The target is the 50S ribosomal protein L9 from Mycoplasmatota, possibly a single domain of it.

Target sequence: MKKLKSEIDGKKVTLGIQIGQDGKLFGAVTTKQIVEAFEQVHHILIDKKKVELSSDINSVGIYTATVQLHKDIKAQFEVHIIEK

Starting nanobody, numbered sequentially along the chain: QVQLVESGGGLVQAGGSLRLSCAASGRTYIIFAMGWFRQAQGKEREFVATIRLVSGSTYYTNSVKGRFTISRDDATNTVYLQMNSLKPEDTAIYYCAALELYLVGPARYRDDYDYWGQGTQVTVSS

Backbone model:
């Protein structure tokens, strides 16, 4: 678990999203999508049920995801949301 | 950096079936989704189907739902479009496309895609 923490910590994943006519995100950004993108880029499987976001994703920007790997072990990575 | 080559097009009678293939080569590890578009003579290129390469999630334009199936072969970086119950209005050049950014929501617009194949002709006779 501590070895897996070091492999996740400090990584980033980028997701593109379309912006609606009112400037809001077109659709929701879910932990399933974040984990899927992370797996494809970094080849690390993460249980989406163990992931918490720093805040709801309502706009483009940089967010922090926290992964509960074990009772006393957490890892963090960045989620970059950009307009496509 | 990514090349796409379509194959499997041809002439078929209405009601028939064809399977299109799209082989990806080059930096294929950067591809998040692959899809099919088509362009009938005198018309704009239109979306047909897309598949996310990790999850296998699919999305189809309404006019092909239930008749066309997009699928992938992880081992060969190849996607397929199985086209059943073909109609004359399915006649078009079919283009494979690839997207190198994880897009939230289905990638259903031409401008979502970064790489394009040369196309394969599908002709459905009545």
């Amino acid at each position: 678990m501590k070895k897996l923490k070091s492999e996740i910590d400090g990584k980033k994943v980028t997701l593109g999203i379309q912006i609606g006519q009112d400037g809001k995100l077109f659709g929701a950004v879910t932990t399933k999508q974040i984990v899927e993108a992370f797996e494809q880029v970094h080849h690390i499987l993460i249980d989406k049920k163990k992931v918490e976001l720093s805040s709801d994703i309502n706009s483009v920007g940089i967010y922090t995801a926290t992964v509960q790997l074990h009772k006393d072990i957490k890892a963090q990575f960045e989620v970059h949301i950009i307009e496509k | 950096q990514v090349q796409l080559v379509e194959s499997g097009g041809g002439l078929v009678q209405a009601g028939g079936s064809l399977r299109l293939s799209c082989a990806a080569s080059g930096r294929t590890y950067i591809i998040f989704a692959m899809g099919w578009f088509r362009q009938a003579q005198g018309k704009e290129r239109e979306f047909v189907a897309t598949i996310r390469l990790v999850s296998g999630s699919t999305y189809y334009t309404n006019s092909v739902k239930g008749r066309f199936t997009i699928s992938r072969d992880d081992a060969t970086n190849t996607v397929y479009l199985q086209m059943n119950s073909l109609k004359p209005e399915d006649t078009a050049i079919y283009y494979c496309a690839a997207l190198e950014l994880y897009l939230v929501g289905p990638a259903r617009y031409r401008d979502d895609y970064d790489y394009w194949g040369q196309g394969t002709q599908v002709t459905v006779s009545s």

The structures and binding verdicts here are all predicted, and none is measured.

What happens when the nanobody takes S55G in CDR2 with L101Y and Y109S in CDR3? It becomes a poorer predicted binder, so the starting design remains the current lead. S55 hydrogen-bonds to the target's helical E36, L101 rests on the target's T14, G16, I82 and K84, and Y109 leans on its Q18. The variant has no reliable pose, and the loss cannot be assigned to any one mutation.

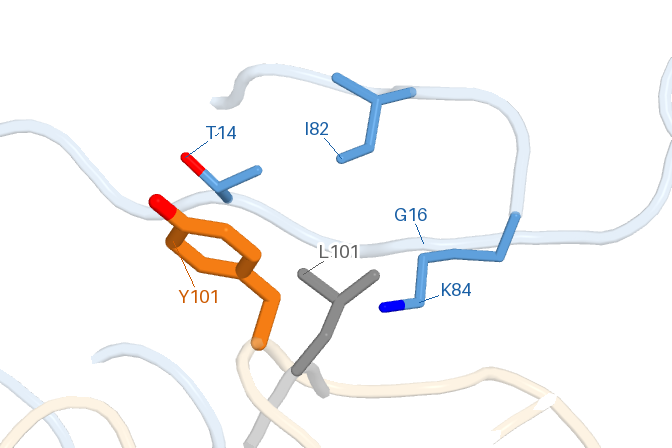
Binder mutation L101Y beside target T14, G16, I82 and K84, with the old side chain gray, the new one orange and target residues blue. Only one of the repeated predictions is pictured each time, with dashes for its possible hydrogen bonds; the text counts only contacts that most of the models share.

How does the CDR3 combination L103F, D112R and D114P fare? It is far less likely to bind, by the model, and is dropped. In the current lead, L103 lies against the target's G16 and K84, D112 hydrogen-bonds to Q18 and through its backbone to K84, and D114 forms a salt bridge with K84. Removing negative charge near that lysine may hurt, but there is no dependable pose to check.

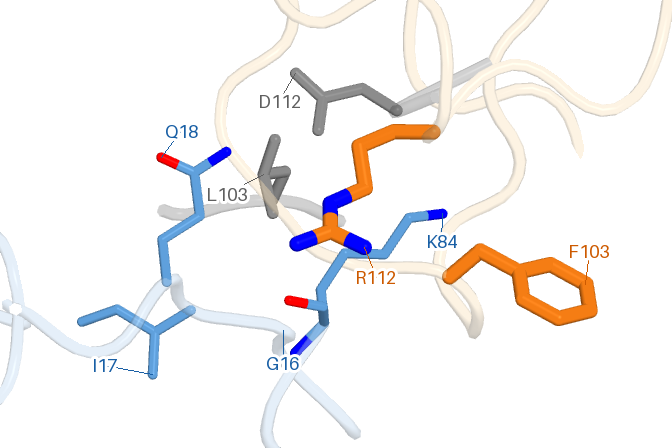
L103F and D112R, superimposed on the earlier design's pose, near target G16, I17, Q18 and K84.

What do G105D and Y109P do to CDR3? The modelled interaction gets much weaker, and neither is kept. G105 only grazes the target's Q33, while Y109 rests on its Q18. Replacing a glycine and adding a proline both restrict the backbone and could reshape the loop, though the variant cannot be placed with confidence.

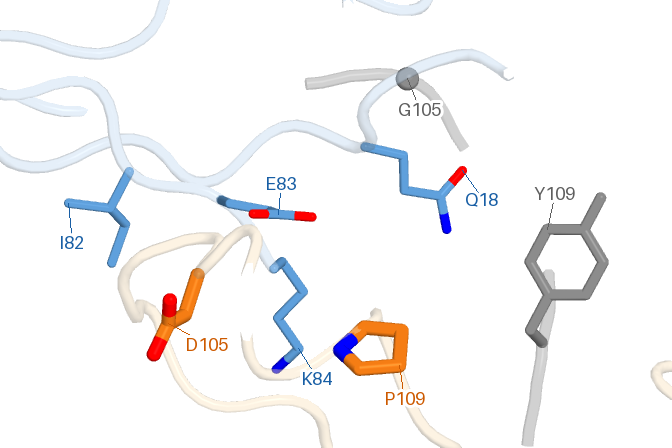
G105D and Y109P, overlaid on the earlier design's pose, with target Q18, I82, E83 and K84.

What if position 105 changes alone, as G105M? This is a better predicted binder and becomes the current lead. Where glycine merely brushed the target's Q33, methionine packs against F26 in a target loop and hydrogen-bonds through its backbone to Q18. The binder's V104 also gains a backbone hydrogen bond to Q33. A flexible, nonpolar side chain probably suits the aromatic ring that glycine could not reach.

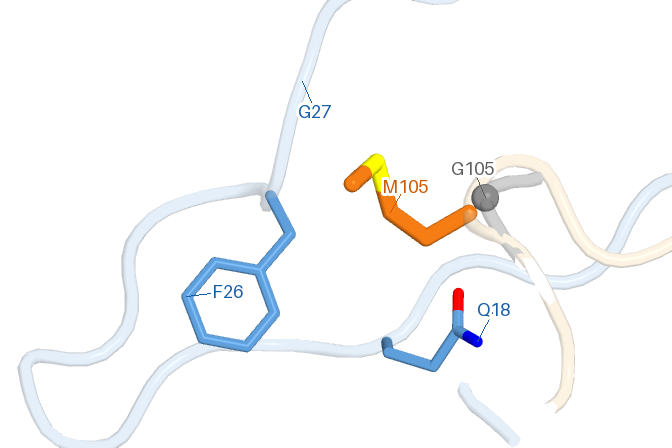
G105M beside target Q18, F26 and G27.

With M105 in place, what is the effect of L103F alone? It is computed to be strongly unfavorable and is discarded. L103 fits against the target's G16, Q18 and K84, whereas phenylalanine yields no trustworthy pose. Both are hydrophobic, so the likely problem is the size or shape of the ring. This mutation may also have contributed to the second trial's result.

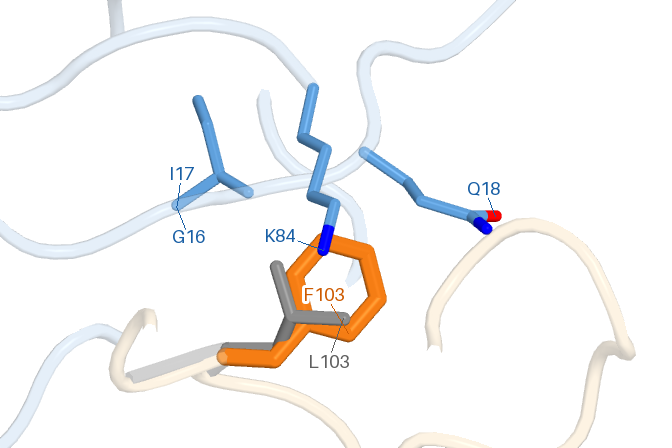
L103F beside target G16, I17, Q18 and K84.

How does D112Y, also in CDR3, compare with the current lead? It is inferior by the score, so D112 stays. Tyrosine retains the backbone hydrogen bond to the target's K84, packs against that lysine and hydrogen-bonds to Q18, while the binder's V104 picks up packing with Q33. These added contacts do not explain the decline. Losing a negative charge near K84 is one possible cause.

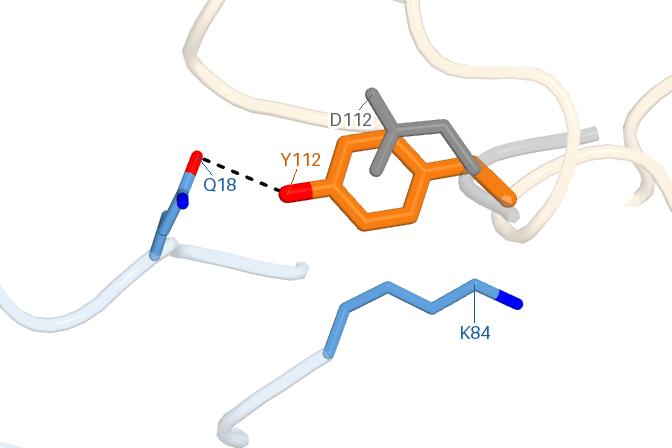
D112Y beside target Q18 and K84.

What follows from pairing Y102F with L103F? The pair makes a much poorer predicted binder and is set aside. Y102 packs against the target's L15, Q33, E36 and A37, hydrogen-bonds to E36, and pairs backbone to backbone with G16 on a strand. No convincing pose emerges for the variant. Since L103F is damaging alone, the trial says little about Y102F.

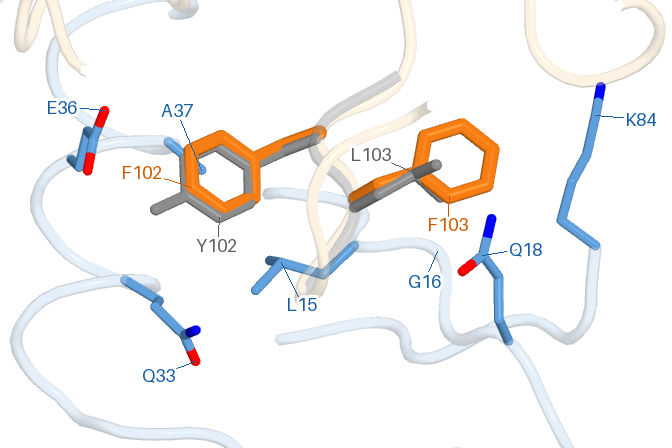
Y102F and L103F among target L15, G16, Q18, Q33, E36, A37 and K84.

And what about Y102R by itself? The modelled interaction weakens sharply, and the current lead stands. Arginine might in principle pair with the target's E36, but the model finds no settled pose. Tyrosine's ring lies between strand and helix, against the nonpolar L15 and A37, where a flexible, charged side chain is probably a poor substitute.

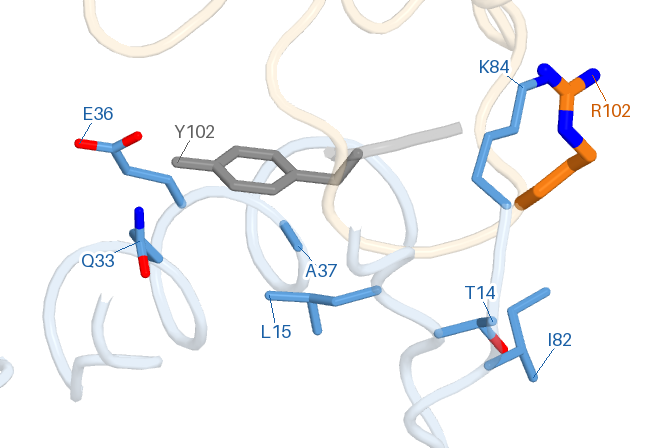
Y102R, laid over the earlier design's pose, with target T14, L15, Q33, E36, A37, I82 and K84.

Where does V54Y in CDR2, together with Y102F and L103F, leave the design? It is much less likely to bind, by the model, and nothing carries forward. V54 sits against the target's helical E39 and Q40, but the variant's placement is too uncertain to show what tyrosine does there. L103F could again account for the drop, leaving its companions unjudged.

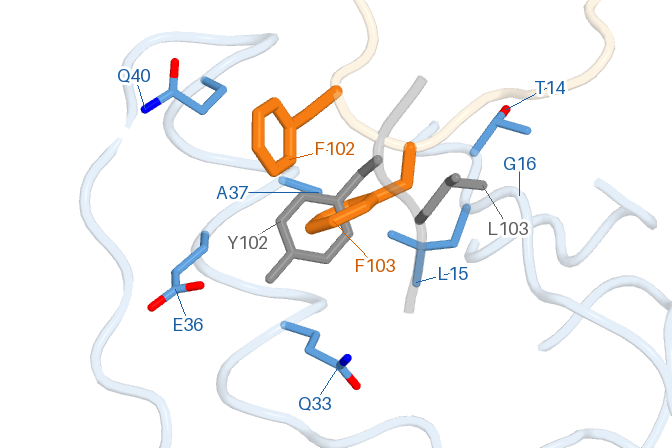
Y102F and L103F with target T14, L15, G16, Q33, E36, A37 and Q40.

What comes of V54K in CDR2 with A107P in CDR3? The pair is computed to be favorable, and both join the current lead. Valine touched the target's E39 and Q40; lysine lies along E36 and E39 and forms a salt bridge with E39. The binder's S55 also gains a hydrogen bond to E36. A107 had no consistent contact, and proline only skims Q18. Charge pairing with the acidic helix and a stiffer CDR3 are both plausible causes, which this trial cannot separate.

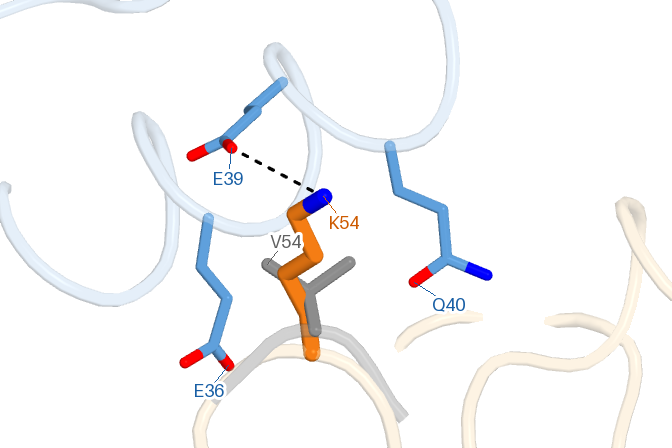
V54K beside target E36, E39 and Q40.

How do K54Y, Y102F and Y109R perform together? The variant is superior by the score and takes over as the current lead. Y54 trades the salt bridge for a hydrogen bond to the target's E39 and spreads across E36, E39 and Q40. F102 gives up the hydrogen bond to E36 but keeps tyrosine's packing and backbone pairing with G16. R109 rests on Q18, which Y109 no longer touched consistently, while the binder's L101 loses contact with K84.

No single mutation can be credited, but neither the charge at 54 nor the hydroxyl at 102 appears essential. The result also supports L103F as the main problem in the earlier trials containing Y102F.

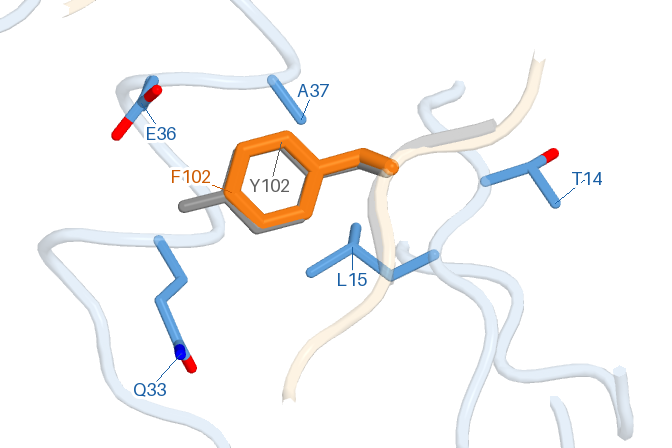
Y102F beside target T14, L15, Q33, E36 and A37.

What is the result of M105S and P106S in CDR3? The design becomes a far poorer predicted binder, so both are left behind. M105 covers the target's Q18 and F26 and makes a backbone hydrogen bond to Q18, whereas P106 hardly reaches Q18. The variant has no secure pose. Serine probably cannot replace methionine's packing, and losing proline may also loosen the loop.

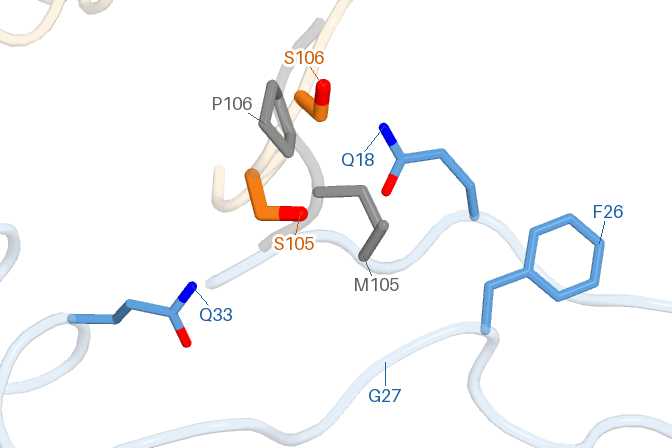
M105S and P106S, superimposed on the earlier design's pose, near target Q18, F26, G27 and Q33.

How does the model respond to Y54F with P106A? The modelled interaction gets far weaker, and the current lead is unchanged. Phenylalanine lacks the hydroxyl that lets Y54 hydrogen-bond to the target's E39, and alanine removes a backbone constraint from CDR3. With no reliable pose, either could be responsible. Both trials that replace P106 fare badly, hinting at a structural role without isolating it.

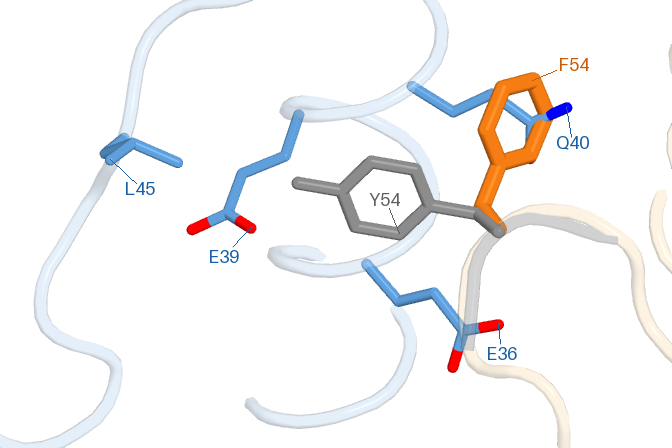
Y54F, overlaid on the earlier design's pose, with target E36, E39, Q40 and L45.

What about Y54E combined with F102V? This is computed to be highly unfavorable and is not retained. Glutamate would bring negative charge toward the target's E36 and E39, and valine would probably fill less of the space that F102 occupies among L15, Q33, E36 and A37. Both explanations remain inferences, as the variant cannot be positioned dependably.

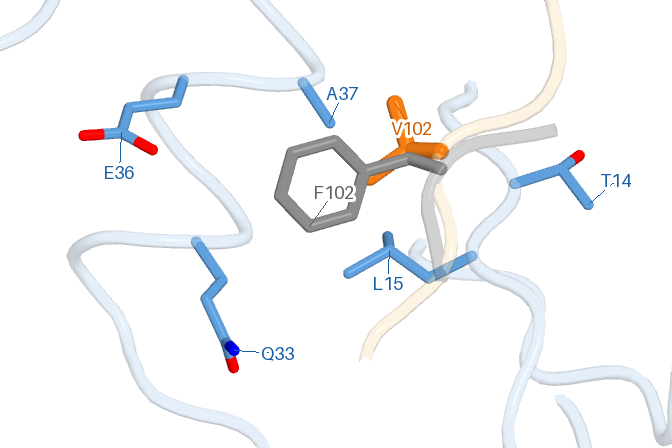
F102V beside target T14, L15, Q33, E36 and A37.

What changes with F32R in CDR1 and S55R in CDR2? The variant is far inferior by the score, and both are dropped. F32 packs against the target's Q40 and V41, but arginine keeps only Q40, and the binder's I31 loses its backbone hydrogen bond to Q40. R55 still touches E36, exchanging serine's hydrogen bond there for a salt bridge with E39. That new charge pair apparently cannot offset the losses.

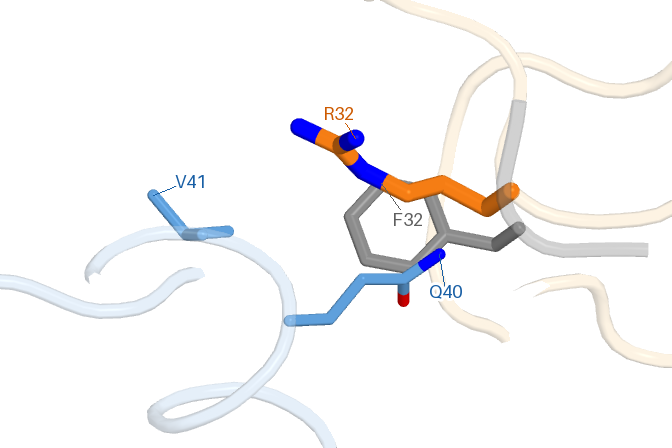
F32R beside target Q40 and V41.

How do Y54I and L103A fare as a pair? They leave the nanobody far less likely to bind, by the model, and the current lead holds. Isoleucine cannot reproduce Y54's hydrogen bond to the target's E39, and alanine offers less surface than L103 for G16, Q18 and K84. No credible pose results, and the mutations' separate effects are unknown.

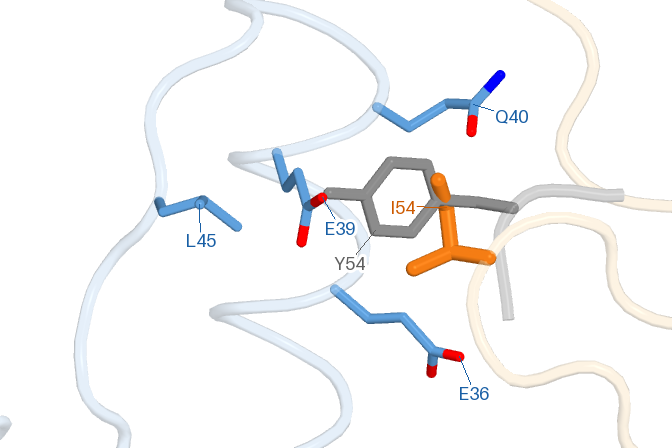
Y54I beside target E36, E39, Q40 and L45.

The best design overall comes from the K54Y, Y102F and Y109R trial. It differs from the start by V54Y, Y102F, G105M, A107P and Y109R, and is a far better predicted binder, with a confidently modelled interface.

Its sequence: QVQLVESGGGLVQAGGSLRLSCAASGRTYIIFAMGWFRQAQGKEREFVATIRLYSGSTYYTNSVKGRFTISRDDATNTVYLQMNSLKPEDTAIYYCAALELFLVMPPRRRDDYDYWGQGTQVTVSS

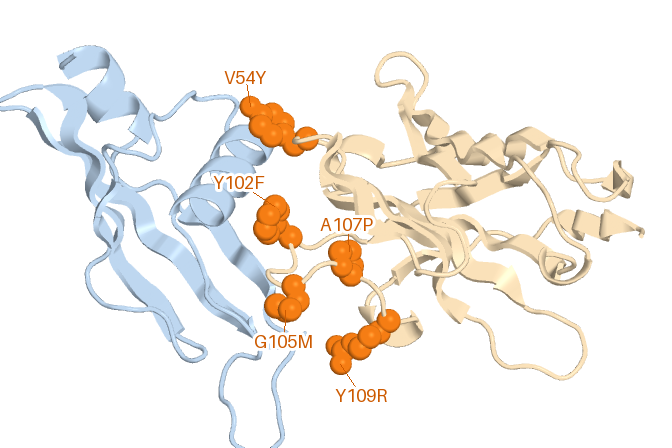
The whole final complex, with the target pale blue, the binder pale orange and side chains that differ from the start as orange spheres.

For this target, the predictions favor a hydrophobic CDR3 stretch from 101 to 105, with the backbones of 102 and 104 paired to the target's G16. The binder's L101 covers T14 and I82, and V104 meets L15, I17 and V29. Position 102 suits an aromatic ring between strand and helix, 103 suits leucine, and 105 suits methionine reaching F26. The binder's D112 and D114 sit by the target's K84, and R109 by its Q18.

Along the target's helix, the predictions favor F32 against Q40 and V41, the I31 backbone bonded to Q40, serine at 55 for E36, and tyrosine or lysine at 54 to engage E39. They most clearly disfavor phenylalanine at 103, arginine at 102 and, less severely, tyrosine at 112. Evidence from combined mutations also cautions against acid at 54, arginine at 32 and 55, shrinking 102, 103 or 105, and replacing P106.